The target is holo-[acyl-carrier-protein] synthase from Hydrogenibacillus, and the binder is a nanobody; residues in each are numbered sequentially along the chain shown.

Target sequence: MIVGVGIDLVDQARLARLLERRPRFIERVLTPAERAALPAEGRRRLEFISGRFAAKEALAKAFGTGIGGRFSFQDISLLPGPGGRPAVRAEGDRLKAALGAPGDVRIHVAISHERSHTVAVAIVERWSSAPRLDIDMG

Starting binder sequence: QVQLVESGGALVQPGGSLRLSCAASGFTFRPISERWYRQAPGKEREWVAGMSSISPSPSYEDSVKGRFTISRDDARNTVYLQMNSLKPEDTAVYYCNVYDEDDYWGQGTQVTVSS

Backbone model:
């Protein structure tokens, strides 16, 4: 059962300007694991940062109900996965505790870049012992 | 010392309007994201509206679209939620959430819509 859906849109030019004024933005938004995968420069770097920010904002909206009272950018990593699809990983126990028992909740994220904007969609579902109806194999 | 001071919650009749305020202090820069959540009795807290310094426009939960408007006054570092055409289903404690280095939450303000 889908518990929530979130979407977020980021203006890449606004992000570029913010990065000039806020040197700590990257450290605040990206986890250490994400920073290790961060492209060194150029459009790919901007899209990487934009995508993770948009995805985490979308996920916060999808959770709607709060995550044990907290959800921060450091509680989740979006890492390159098989086939280039972002793989979602919980960091530490805060997000896991908010979600209850492991394996009851699944998170799906899609990120798309247009020339000037980034969009992310997040879907949170809670599954039962019944067969899964989505195509997310893992 | 980061502080969020919420105000504006009240008892109103259906169809009425309220404006909630969340005054933020103790931030060096404008916060990255500002959000409103609400929690009705016996329900989980739900996201209502949000904005950020890098989003092109505010976003809203479907049930409040067209009725609620999030905005901010940069000079006062204050976030507002204008609530129009209020319904009994909007009855909840409304929470301001501000993200900068961490998530910060206000204590909540009660909105009651009842005839």
């Amino acid at each position: 059962m889908i518990v929530g859906v979130g979407i977020d849109l980021v203006d890449q030019a606004r992000l570029a300007r913010l990065l000039e004024r806020r040197p700590r933005f990257i450290e605040r938004v990206l986890t250490p694991a994400e920073r290790a995968a961060l492209p060194a420069e150029g459009r790919r770097r901007l899209e990487f940062i934009s995508g993770r920010f948009a995805a985490k904002e979308a996920l916060a909206k999808a959770f709607g109900t709060g995550i044990g009272g907290r959800f921060s950018f450091q509680d989740i990593s979006l890492l390159p996965g098989p086939g280039g699809r972002p793989a979602v990983r919980a960091e530490g126990d805060r997000l896991k505790a908010a979600l209850g028992a492991p394996g009851d909740v699944r998170i799906h994220v899609a990120i798309s870049h247009e020339r000037s904007h980034t969009v992310a969609v997040a879907i949170v579902e809670r599954w039962s012992s019944a067969p899964r109806l989505d195509i997310d194999m893992g | 010392q980061v502080q969020l001071v919420e105000s504006g919650g009240a008892l109103v009749q259906p169809g009425g309007s309220l404006r909630l305020s969340c005054a933020a202090s103790g931030f060096t820069f404008r916060p990255i994201s500002e959000r409103w959540y609400r929690q009705a009795p016996g329900k989980e807290r739900e996201w209502v509206a949000g904005m950020s310094s890098i989003s092109p426009s505010p976003s809203y939960e479907d049930s409040v679209k067209g009725r609620f408007t999030i905005s901010r006054d940069d000079a006062r570092n204050t976030v507002y939620l204008q609530m129009n055409s209020l319904k009994p289903e909007d009855t909840a404690v409304y929470y301001c959430n501000v993200y900068d280095e961490d998530d910060y939450w206000g204590q909540g303000t009660q909105v009651t819509v009842s005839s």

The structures and the outcomes below are all computed predictions; none of them was measured in an experiment.

The first round made three edits to the starting binder: Ile32 to Val, Ile54 to Leu and Ser59 to Thr. Per the model, binding moved neither up nor down, and the starting design remained the best design so far. Ile32, in CDR1, had packed on the target's Phe25 and Phe53; Val32 kept both and added Leu18. Ile54, in CDR2, had packed on the target's Val10, Arg14, Leu15, Leu18 and Phe53, with a backbone-to-backbone hydrogen bond to Asp11. Leu54 kept all of this except Val10. Ser59, also in CDR2, had hydrogen-bonded to the target's Lys61, a bond that Thr59 lost, and the binder's Trp47 lost a backbone hydrogen bond with Gly64. The level result may reflect how alike the exchanged hydrophobic side chains are.

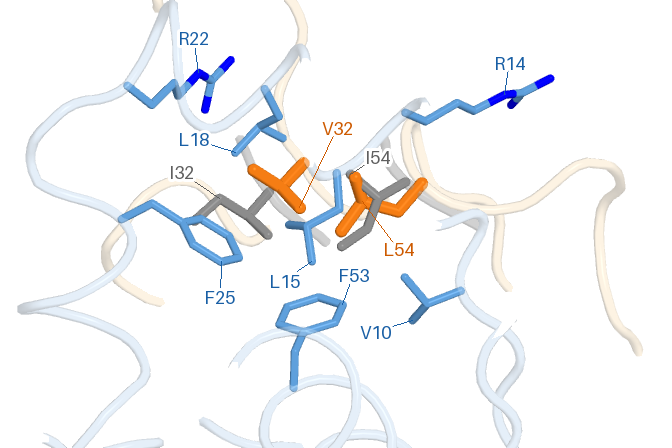
Ile54 to Leu and Ile32 to Val, with the old side chains in gray, the new ones in orange and the target's Val10, Arg14, Leu15, Leu18, Arg22, Phe25 and Phe53 in blue. Dashes in these pictures mark polar contacts in a single prediction; the discussion ignores those that don't recur across predictions.

The second round, again on the starting design, changed Ser59 to Glu and Glu101 to Asp. As a result of this pair, affinity was predicted to decrease, so neither edit was kept. Glu59 formed a salt bridge with the target's Lys61 but also sat close to Asp8, which carries the same negative charge. Glu101, in CDR3, had packed on the target's Arg28 and paired with it in a salt bridge; Asp101 kept only the backbone hydrogen bond to that residue. The binder's Trp105 gained packing on Gly68. Asp is one carbon shorter than Glu, which may be why the salt bridge was lost, though the round does not show which edit cost more.

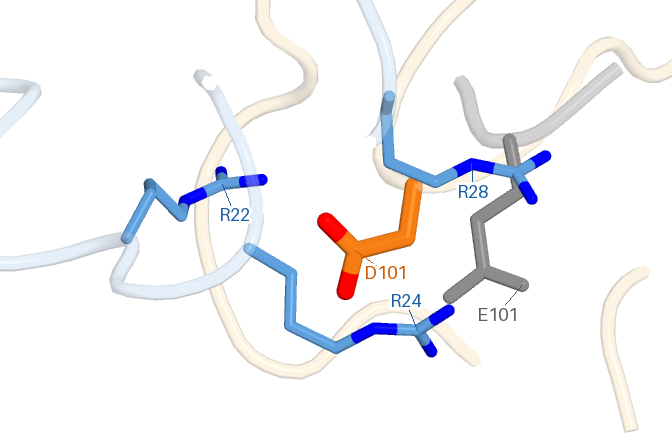
Glu101 to Asp, with the target's Arg22, Arg24 and Arg28.

The third round put three polar side chains into the starting design: Phe29 to Glu, Ile32 to Gln and Ile54 to Asn. If tested, this variant should come out far behind the best design so far, which stayed unchanged. Phe29, in CDR1, had packed on the target's Arg22, while Ile32 and Ile54 had covered the hydrophobic patch that includes Leu15, Leu18, Phe25 and Phe53. The model could not place the variant reliably, so its new contacts cannot be described. A likely reason for the drop is that polar groups were set against a greasy surface, but the three edits were not separated.

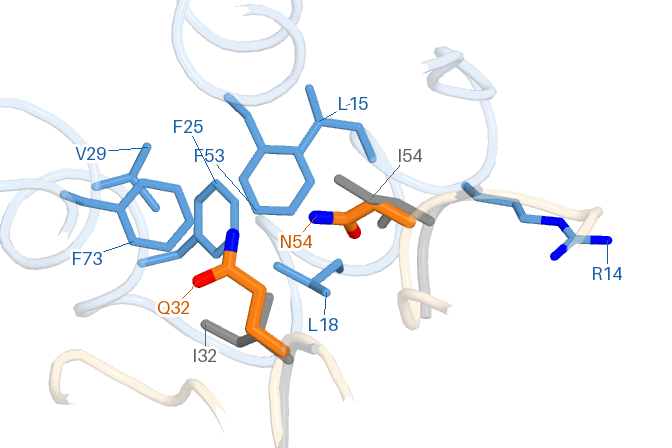
Ile54 to Asn and Ile32 to Gln, laid onto the earlier design's pose, with the target's Arg14, Leu15, Leu18, Val29, Phe25, Phe53 and Phe73.

The fourth round changed Ile54 to Leu and Asp103 to Phe in the starting design. Per the model, binding moved upward, and the variant carrying Leu54 and Phe103 became the best design so far. Leu54 kept the backbone bond to the target's Asp11 and the packing on Arg14, Leu15, Leu18 and Phe53, lost Val10 and gained Phe25. Asp103, in CDR3, had made only slight contact with Phe71 and Ser72; Phe103 packed on Ile67, Gly68, Ser72 and Phe73. Elsewhere, the binder's Tyr37 now packed on Gly69, Ser53 gained a backbone hydrogen bond to Arg14, and Glu101 moved its packing from Arg28 to Arg22. The larger hydrophobic surface at position 103 may have helped, but the gain belongs to the pair.

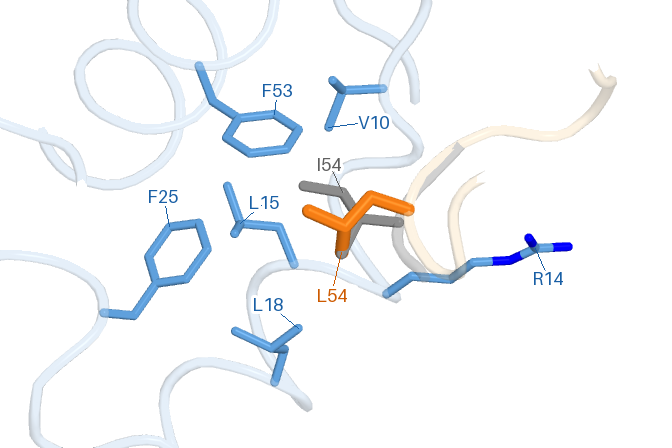
Ile54 to Leu, with the target's Val10, Arg14, Leu15, Leu18, Phe25 and Phe53.

The fifth round tried Ser59 to Ala and Tyr99 to His on this new best design. As a result of the two edits, affinity was predicted to decrease by a large margin, and the best design so far was left as it stood. Ala59 had no steady contact in place of the serine's hydrogen bond to the target's Lys61. In CDR3, His99 still packed on Phe73, as Tyr99 had, and added a hydrogen bond to Glu57. The whole binder shifted, however: Phe29 lost its packing on Arg21, Ile32 exchanged Leu18 for Phe53, and Tyr37 lost a hydrogen bond to the backbone of Thr65. The contacts do not fully explain so large a fall.

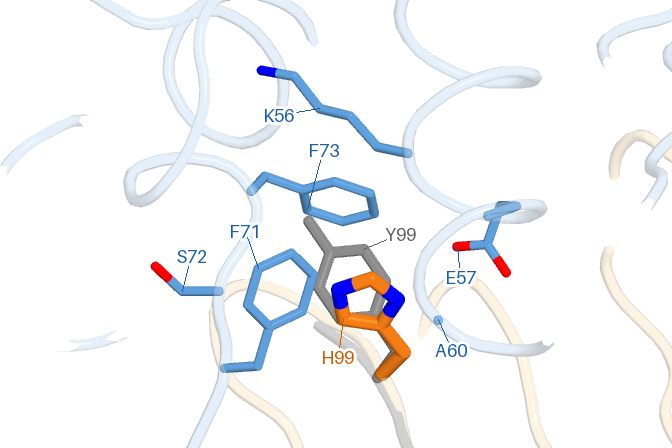
Tyr99 to His, with the old binder laid onto the new pose and the target's Lys56, Glu57, Ala60, Phe71, Ser72 and Phe73.

The sixth round changed Ser53 to Trp and Asn97 to Val in the best design so far. If tested, the variant should come out behind that design, which was therefore retained. Ser53, in CDR2, had made a backbone hydrogen bond to the target's Arg14. Trp53 kept it and also packed on Arg14 and Leu18. Asn97, in CDR3, had just reached Ile67, and Val97 lost even that. The binder's Trp105 gained packing on Gly68 and a hydrogen bond to its backbone, but Tyr37 lost its contacts with Gly66 and Gly69, and Trp47 its packing on Thr65. These losses may have outweighed the new tryptophan contacts.

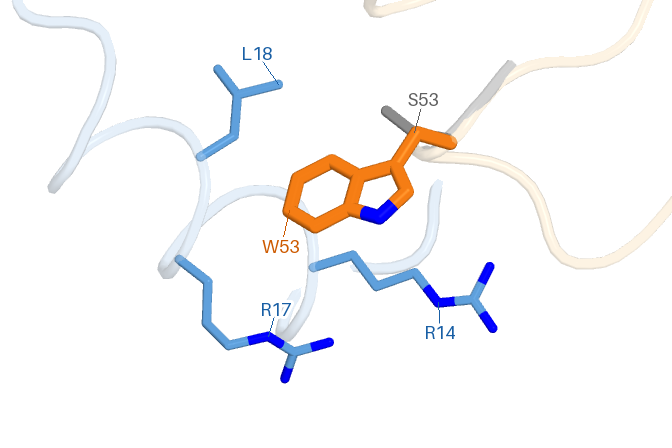
Ser53 to Trp, with the target's Arg14, Arg17 and Leu18.

The seventh round edited Ser52 to Asn and Ser59 to Thr, both in CDR2 of the best design so far. Per the model, binding moved downward, and the pair was not carried forward. Ser52 had made only marginal contact with the target's Arg14, whereas Asn52 packed on Phe53. Thr59 again lost the hydrogen bond to Lys61. The binder's Ser33 and Tyr37 picked up hydrogen bonds, to Glu57 and to the backbone of Ala60, but Phe29 lost its packing on Arg21 and Arg22. A polar asparagine is probably a poor partner for a phenylalanine, though Thr59 may share the blame.

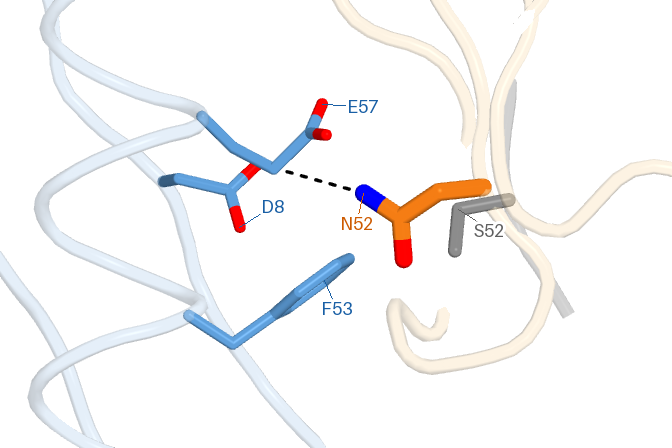
Ser52 to Asn, with the target's Asp8, Phe53 and Glu57.

The eighth round made three edits to the best design so far: Ile32 to Val, Ser52 to Trp and Leu54 back to Ile. As a result of the three together, affinity was predicted to increase, and the best design so far now carried Val32, Trp52, Ile54 and Phe103. Val32 kept the packing on the target's Leu18 and Phe25, and Ile54 regained Val10 while keeping the rest. The largest change was at position 52, where Trp52 packed on Phe25, Phe53, Ile67 and Phe73. The binder shifted, with Trp47 gaining Gly68 and Gly69. In exchange, Arg35 lost its salt bridge with Glu57, and Arg30 lost its backbone bond to Arg22 and came near the like-charged Arg14. The broad aromatic face of Trp52 is a plausible source of the gain, though it was not tested alone.

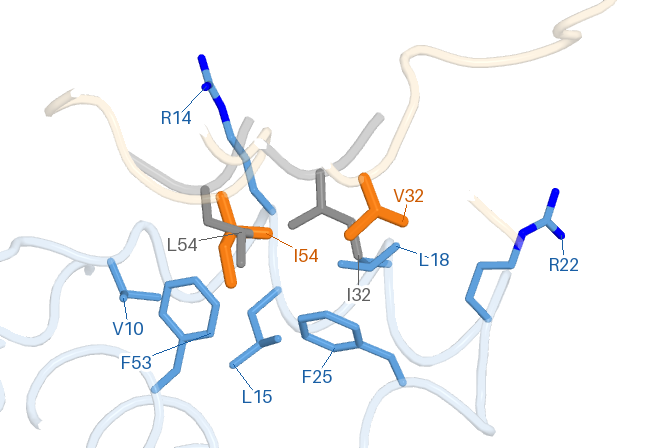
Leu54 to Ile and Ile32 to Val, with the target's Val10, Arg14, Leu15, Leu18, Arg22, Phe25 and Phe53.

The ninth round changed Pro58 to Gln and Glu101 to Lys in the best design so far. If tested, this variant should come out far behind that design, which kept its place. Pro58, in CDR2, had made slight contact with the target's Lys61, and Glu101 had packed on Arg22. No trustworthy placement was predicted for the variant, so its contacts are unknown. Exchanging a negative side chain for a positive one beside an arginine would be expected to cause repulsion, which may account for much of the drop.

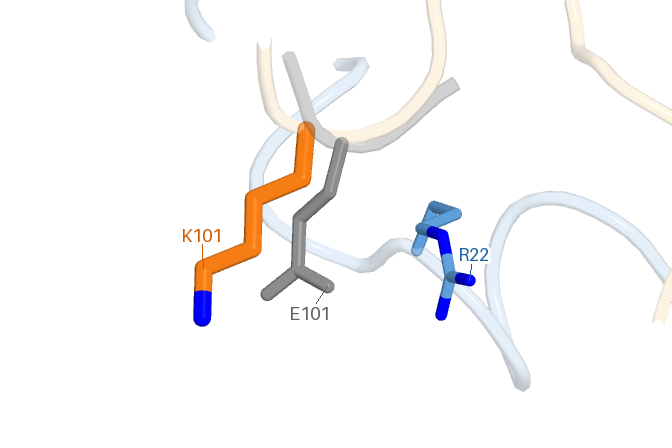
Glu101 to Lys, laid onto the earlier design's pose, with the target's Arg22.

The tenth round edited Trp52 to Leu, Ser53 to Asp and Phe103 to Asp in the best design so far. Per the model, binding moved sharply downward, and all three edits were dropped. Of the four residues Trp52 had packed on, Leu52 kept only the target's Phe53. Asp53 gave up the backbone hydrogen bond to Arg14 and formed a salt bridge with Arg21. Phe103 had packed on Arg28, and Asp103 made a salt bridge with it instead. In a shifted pose, Arg35 recovered its salt bridge with Glu57, but Trp47 lost Gly68 and Gly69. The lost aromatic packing at position 52 may have mattered most, since two new salt bridges did not make up the difference.

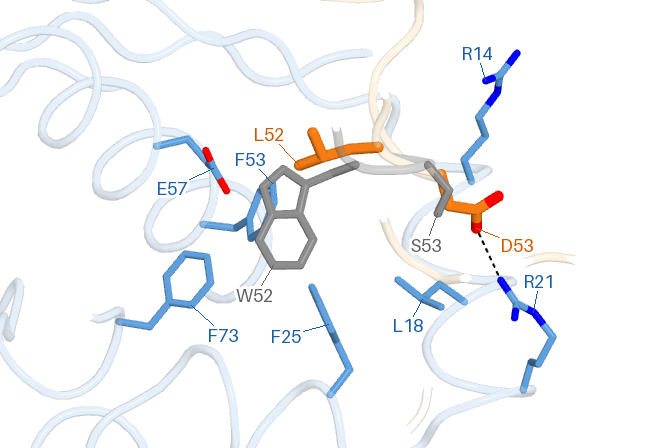
Trp52 to Leu and Ser53 to Asp, with the target's Arg14, Leu18, Arg21, Phe25, Phe53, Glu57 and Phe73.

The eleventh round changed Ser57 and Ser59, both in CDR2 of the best design so far, to Asp. As a result of the two edits, affinity was predicted to decrease greatly, and the serines were retained. Ser57 had lightly touched the target's Asp8 and Lys61; Asp57 had no steady contact. Ser59 had packed on Lys61, and Asp59 did so too, adding a salt bridge, but it also came close to Asp8. The binder's Trp52 lost Ile67, Ser55 its hydrogen bond to Asp8, and Glu61 its hydrogen bond to Thr65. Repulsion between the added negative charge and Asp8 may have offset the new salt bridge.

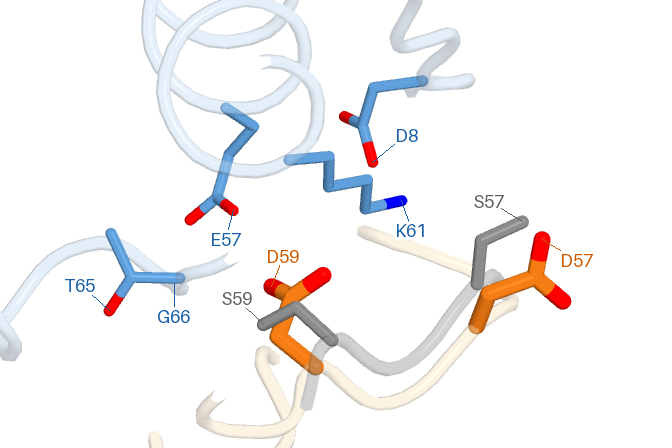
Ser59 to Asp and Ser57 to Asp, with the target's Asp8, Glu57, Lys61, Thr65 and Gly66.

The twelfth round made three edits to the best design so far: Phe29 to Leu, Tyr99 to Phe and Phe103 to Leu. If tested, the variant should come out far behind that design, which was not replaced. Phe29 had packed on the target's Arg21, and Leu29 had no steady contact. Tyr99 had packed on Phe25 and Arg28; Phe99 kept Arg28 but exchanged Phe25 for Phe73. Phe103 had packed on Arg28, while Leu103 only grazed Gly68. The pose shifted, and Trp47 lost Gly68 and Gly69. Replacing aromatic rings beside arginines with leucine may have weakened the packing there, but the edits cannot be ranked.

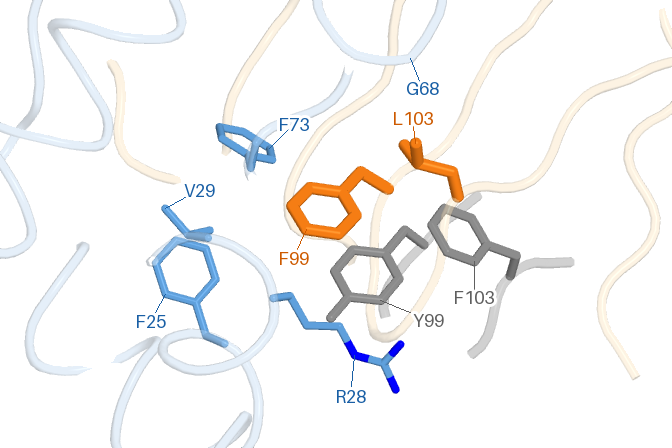
Tyr99 to Phe and Phe103 to Leu, with the target's Phe25, Arg28, Val29, Gly68 and Phe73.

The thirteenth round changed Ser53 to Tyr and Phe103 to Asp in the best design so far. Per the model, binding moved upward, and the best design so far now carried Val32, Trp52, Tyr53, Ile54 and Asp103. Tyr53 kept the backbone hydrogen bond to the target's Arg14 and added packing on the same residue. Asp103 replaced packing on Arg28 with a salt bridge to it. The binder's Arg35 now sat near Arg28, a pairing of like charges. Both edits gave an arginine a suitable partner, one aromatic and one acidic, which may explain the gain without dividing it between them.

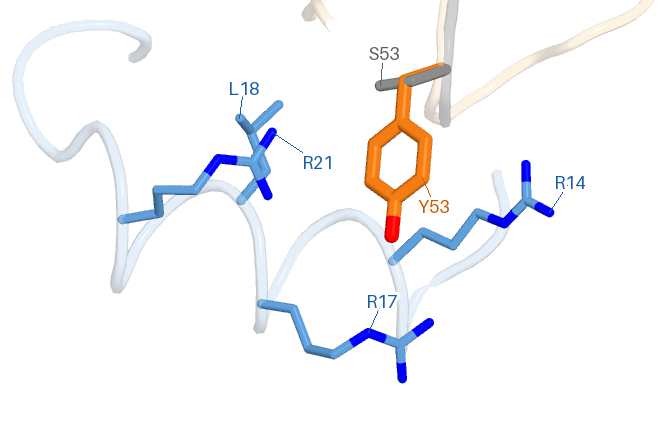
Ser53 to Tyr, with the target's Arg14, Arg17, Leu18 and Arg21.

The fourteenth round tried Ser59 to Gln and Tyr99 to Ser on the best design so far. As a result of this pair, affinity was predicted to decrease, so both original residues stayed. Gln59 kept the packing on the target's Lys61 and added hydrogen bonds to Glu57 and to the backbones of Glu57 and Ile67. Ser99 lost the tyrosine's packing on Phe25 and Arg28, gaining a hydrogen bond to Arg28. The loss of the aromatic ring at position 99 is the likelier cause, since position 59 only gained contacts.

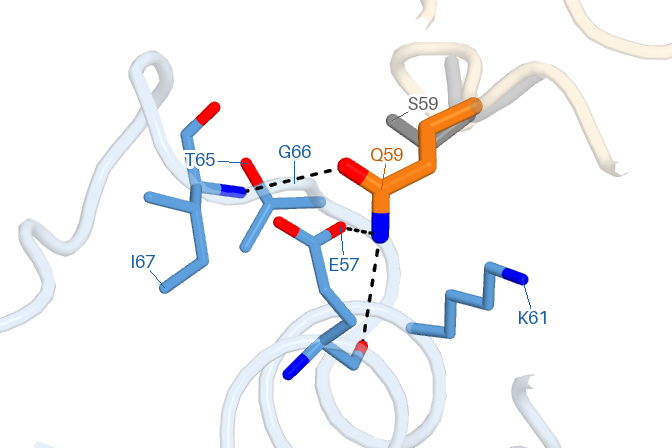
Ser59 to Gln, with the target's Glu57, Lys61, Thr65, Gly66 and Ile67.

The fifteenth round edited neighboring CDR2 residues in the best design so far, Tyr53 to Trp and Ile54 to Asp. If tested, this variant should come out far behind that design, which remained in place. Tyr53 had packed on the target's Arg14, and Ile54 on Val10, Arg14, Leu15, Leu18, Phe25 and Phe53. The variant had no reliable predicted placement, so no new contacts can be given. A charged aspartate facing so many hydrophobic side chains is a probable cause, although Trp53 was changed at the same time.

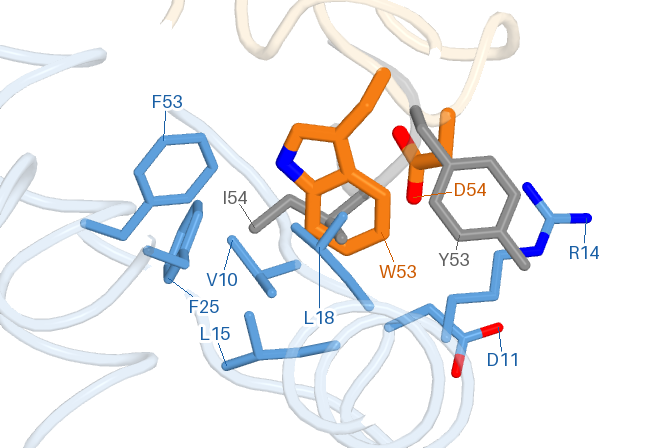
Ile54 to Asp and Tyr53 to Trp, with the target's Val10, Asp11, Arg14, Leu15, Leu18, Phe25 and Phe53.

The sixteenth round changed Trp52 to Tyr and Tyr53 to Leu in the best design so far. Per the model, binding moved downward, and neither edit was adopted. Trp52 had packed on the target's Phe25, Phe53, Ile67 and Phe73 and hydrogen-bonded to Glu57. Tyr52 packed on Phe53, Glu57 and Phe73, losing Phe25, Ile67 and the hydrogen bond. Leu53 kept the backbone bond to Arg14 but not the side-chain packing. Less aromatic surface at both positions may explain the decline.

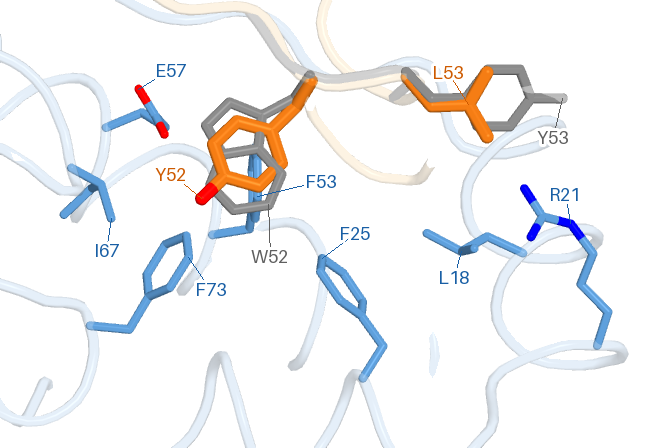
Trp52 to Tyr and Tyr53 to Leu, with the target's Leu18, Arg21, Phe25, Phe53, Glu57, Ile67 and Phe73.

The seventeenth round made three edits to the best design so far: Ile54 to Glu, Asp100 to Tyr and Glu101 to Asp. As a result, affinity was predicted to decrease by a large margin, and the best design so far was unchanged. Ile54 had filled the hydrophobic patch described above, while Asp100 and Glu101, in CDR3, had each formed a salt bridge with the target's Arg22. Once more the variant could not be placed with confidence. Glu54 would bring a charge to a hydrophobic patch, and that may be the main fault, but the CDR3 edits could also have contributed.

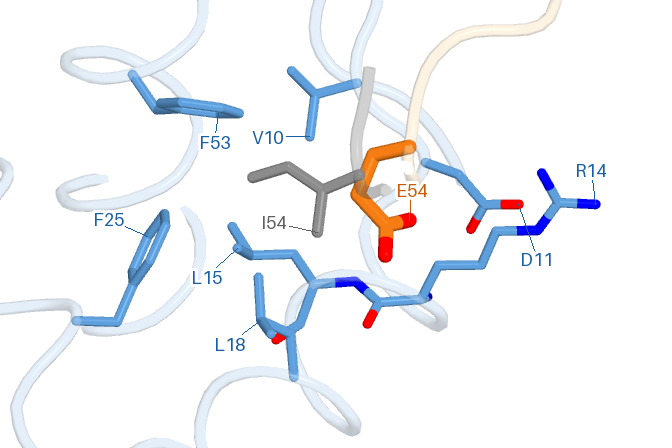
Ile54 to Glu, with the target's Val10, Asp11, Arg14, Leu15, Leu18, Phe25 and Phe53.

The overall best is the design from the thirteenth round. It differs from the starting binder at only three positions, Ile32 to Val, Ser52 to Trp and Ser53 to Tyr, and its predicted binding is far better.

Best binder sequence: QVQLVESGGALVQPGGSLRLSCAASGFTFRPVSERWYRQAPGKEREWVAGMWYISPSPSYEDSVKGRFTISRDDARNTVYLQMNSLKPEDTAVYYCNVYDEDDYWGQGTQVTVSS

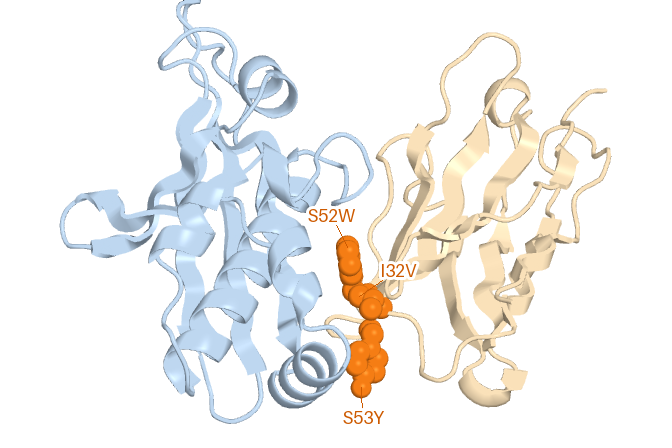
The whole complex, with the target in pale blue, the binder in pale orange and the side chains that differ from the starting binder as orange spheres.

The predictions favor a binder that covers the target's hydrophobic patch and answers the arginines around it. Position 54 sits at the center of that patch, against Val10, Leu15, Leu18, Phe25 and Phe53. Ile and Leu both served there, while Asn, Asp and Glu each appeared in a variant that fell far behind. Position 32 also favors a compact hydrophobic residue, Val or Ile. Position 52 favors Trp, which spans Phe25, Phe53, Ile67 and Phe73; variants with Leu or Tyr in its place did worse.

Around the patch, Tyr53 suits Arg14, and Trp, Leu and Asp at that position never came with a gain. Tyr99 is best kept, as His, Phe and Ser all accompanied losses. Phe29, beside Arg21, is also best left alone. Asp100 and Glu101 offer negative charge to Arg22, and changes there came only with losses. Position 103 is less settled: Phe and Asp each arrived with a gain, in different surroundings.

Ser59 near Lys61 is best left as it is. None of its five replacements came with a gain, and the acidic ones also drew close to Asp8. What to avoid, then, is charged or polar side chains against the hydrophobic patch, positive charge facing Arg22, and negative charge near Asp8. Because every round combined edits, these preferences are well-supported guesses about single positions rather than isolated effects.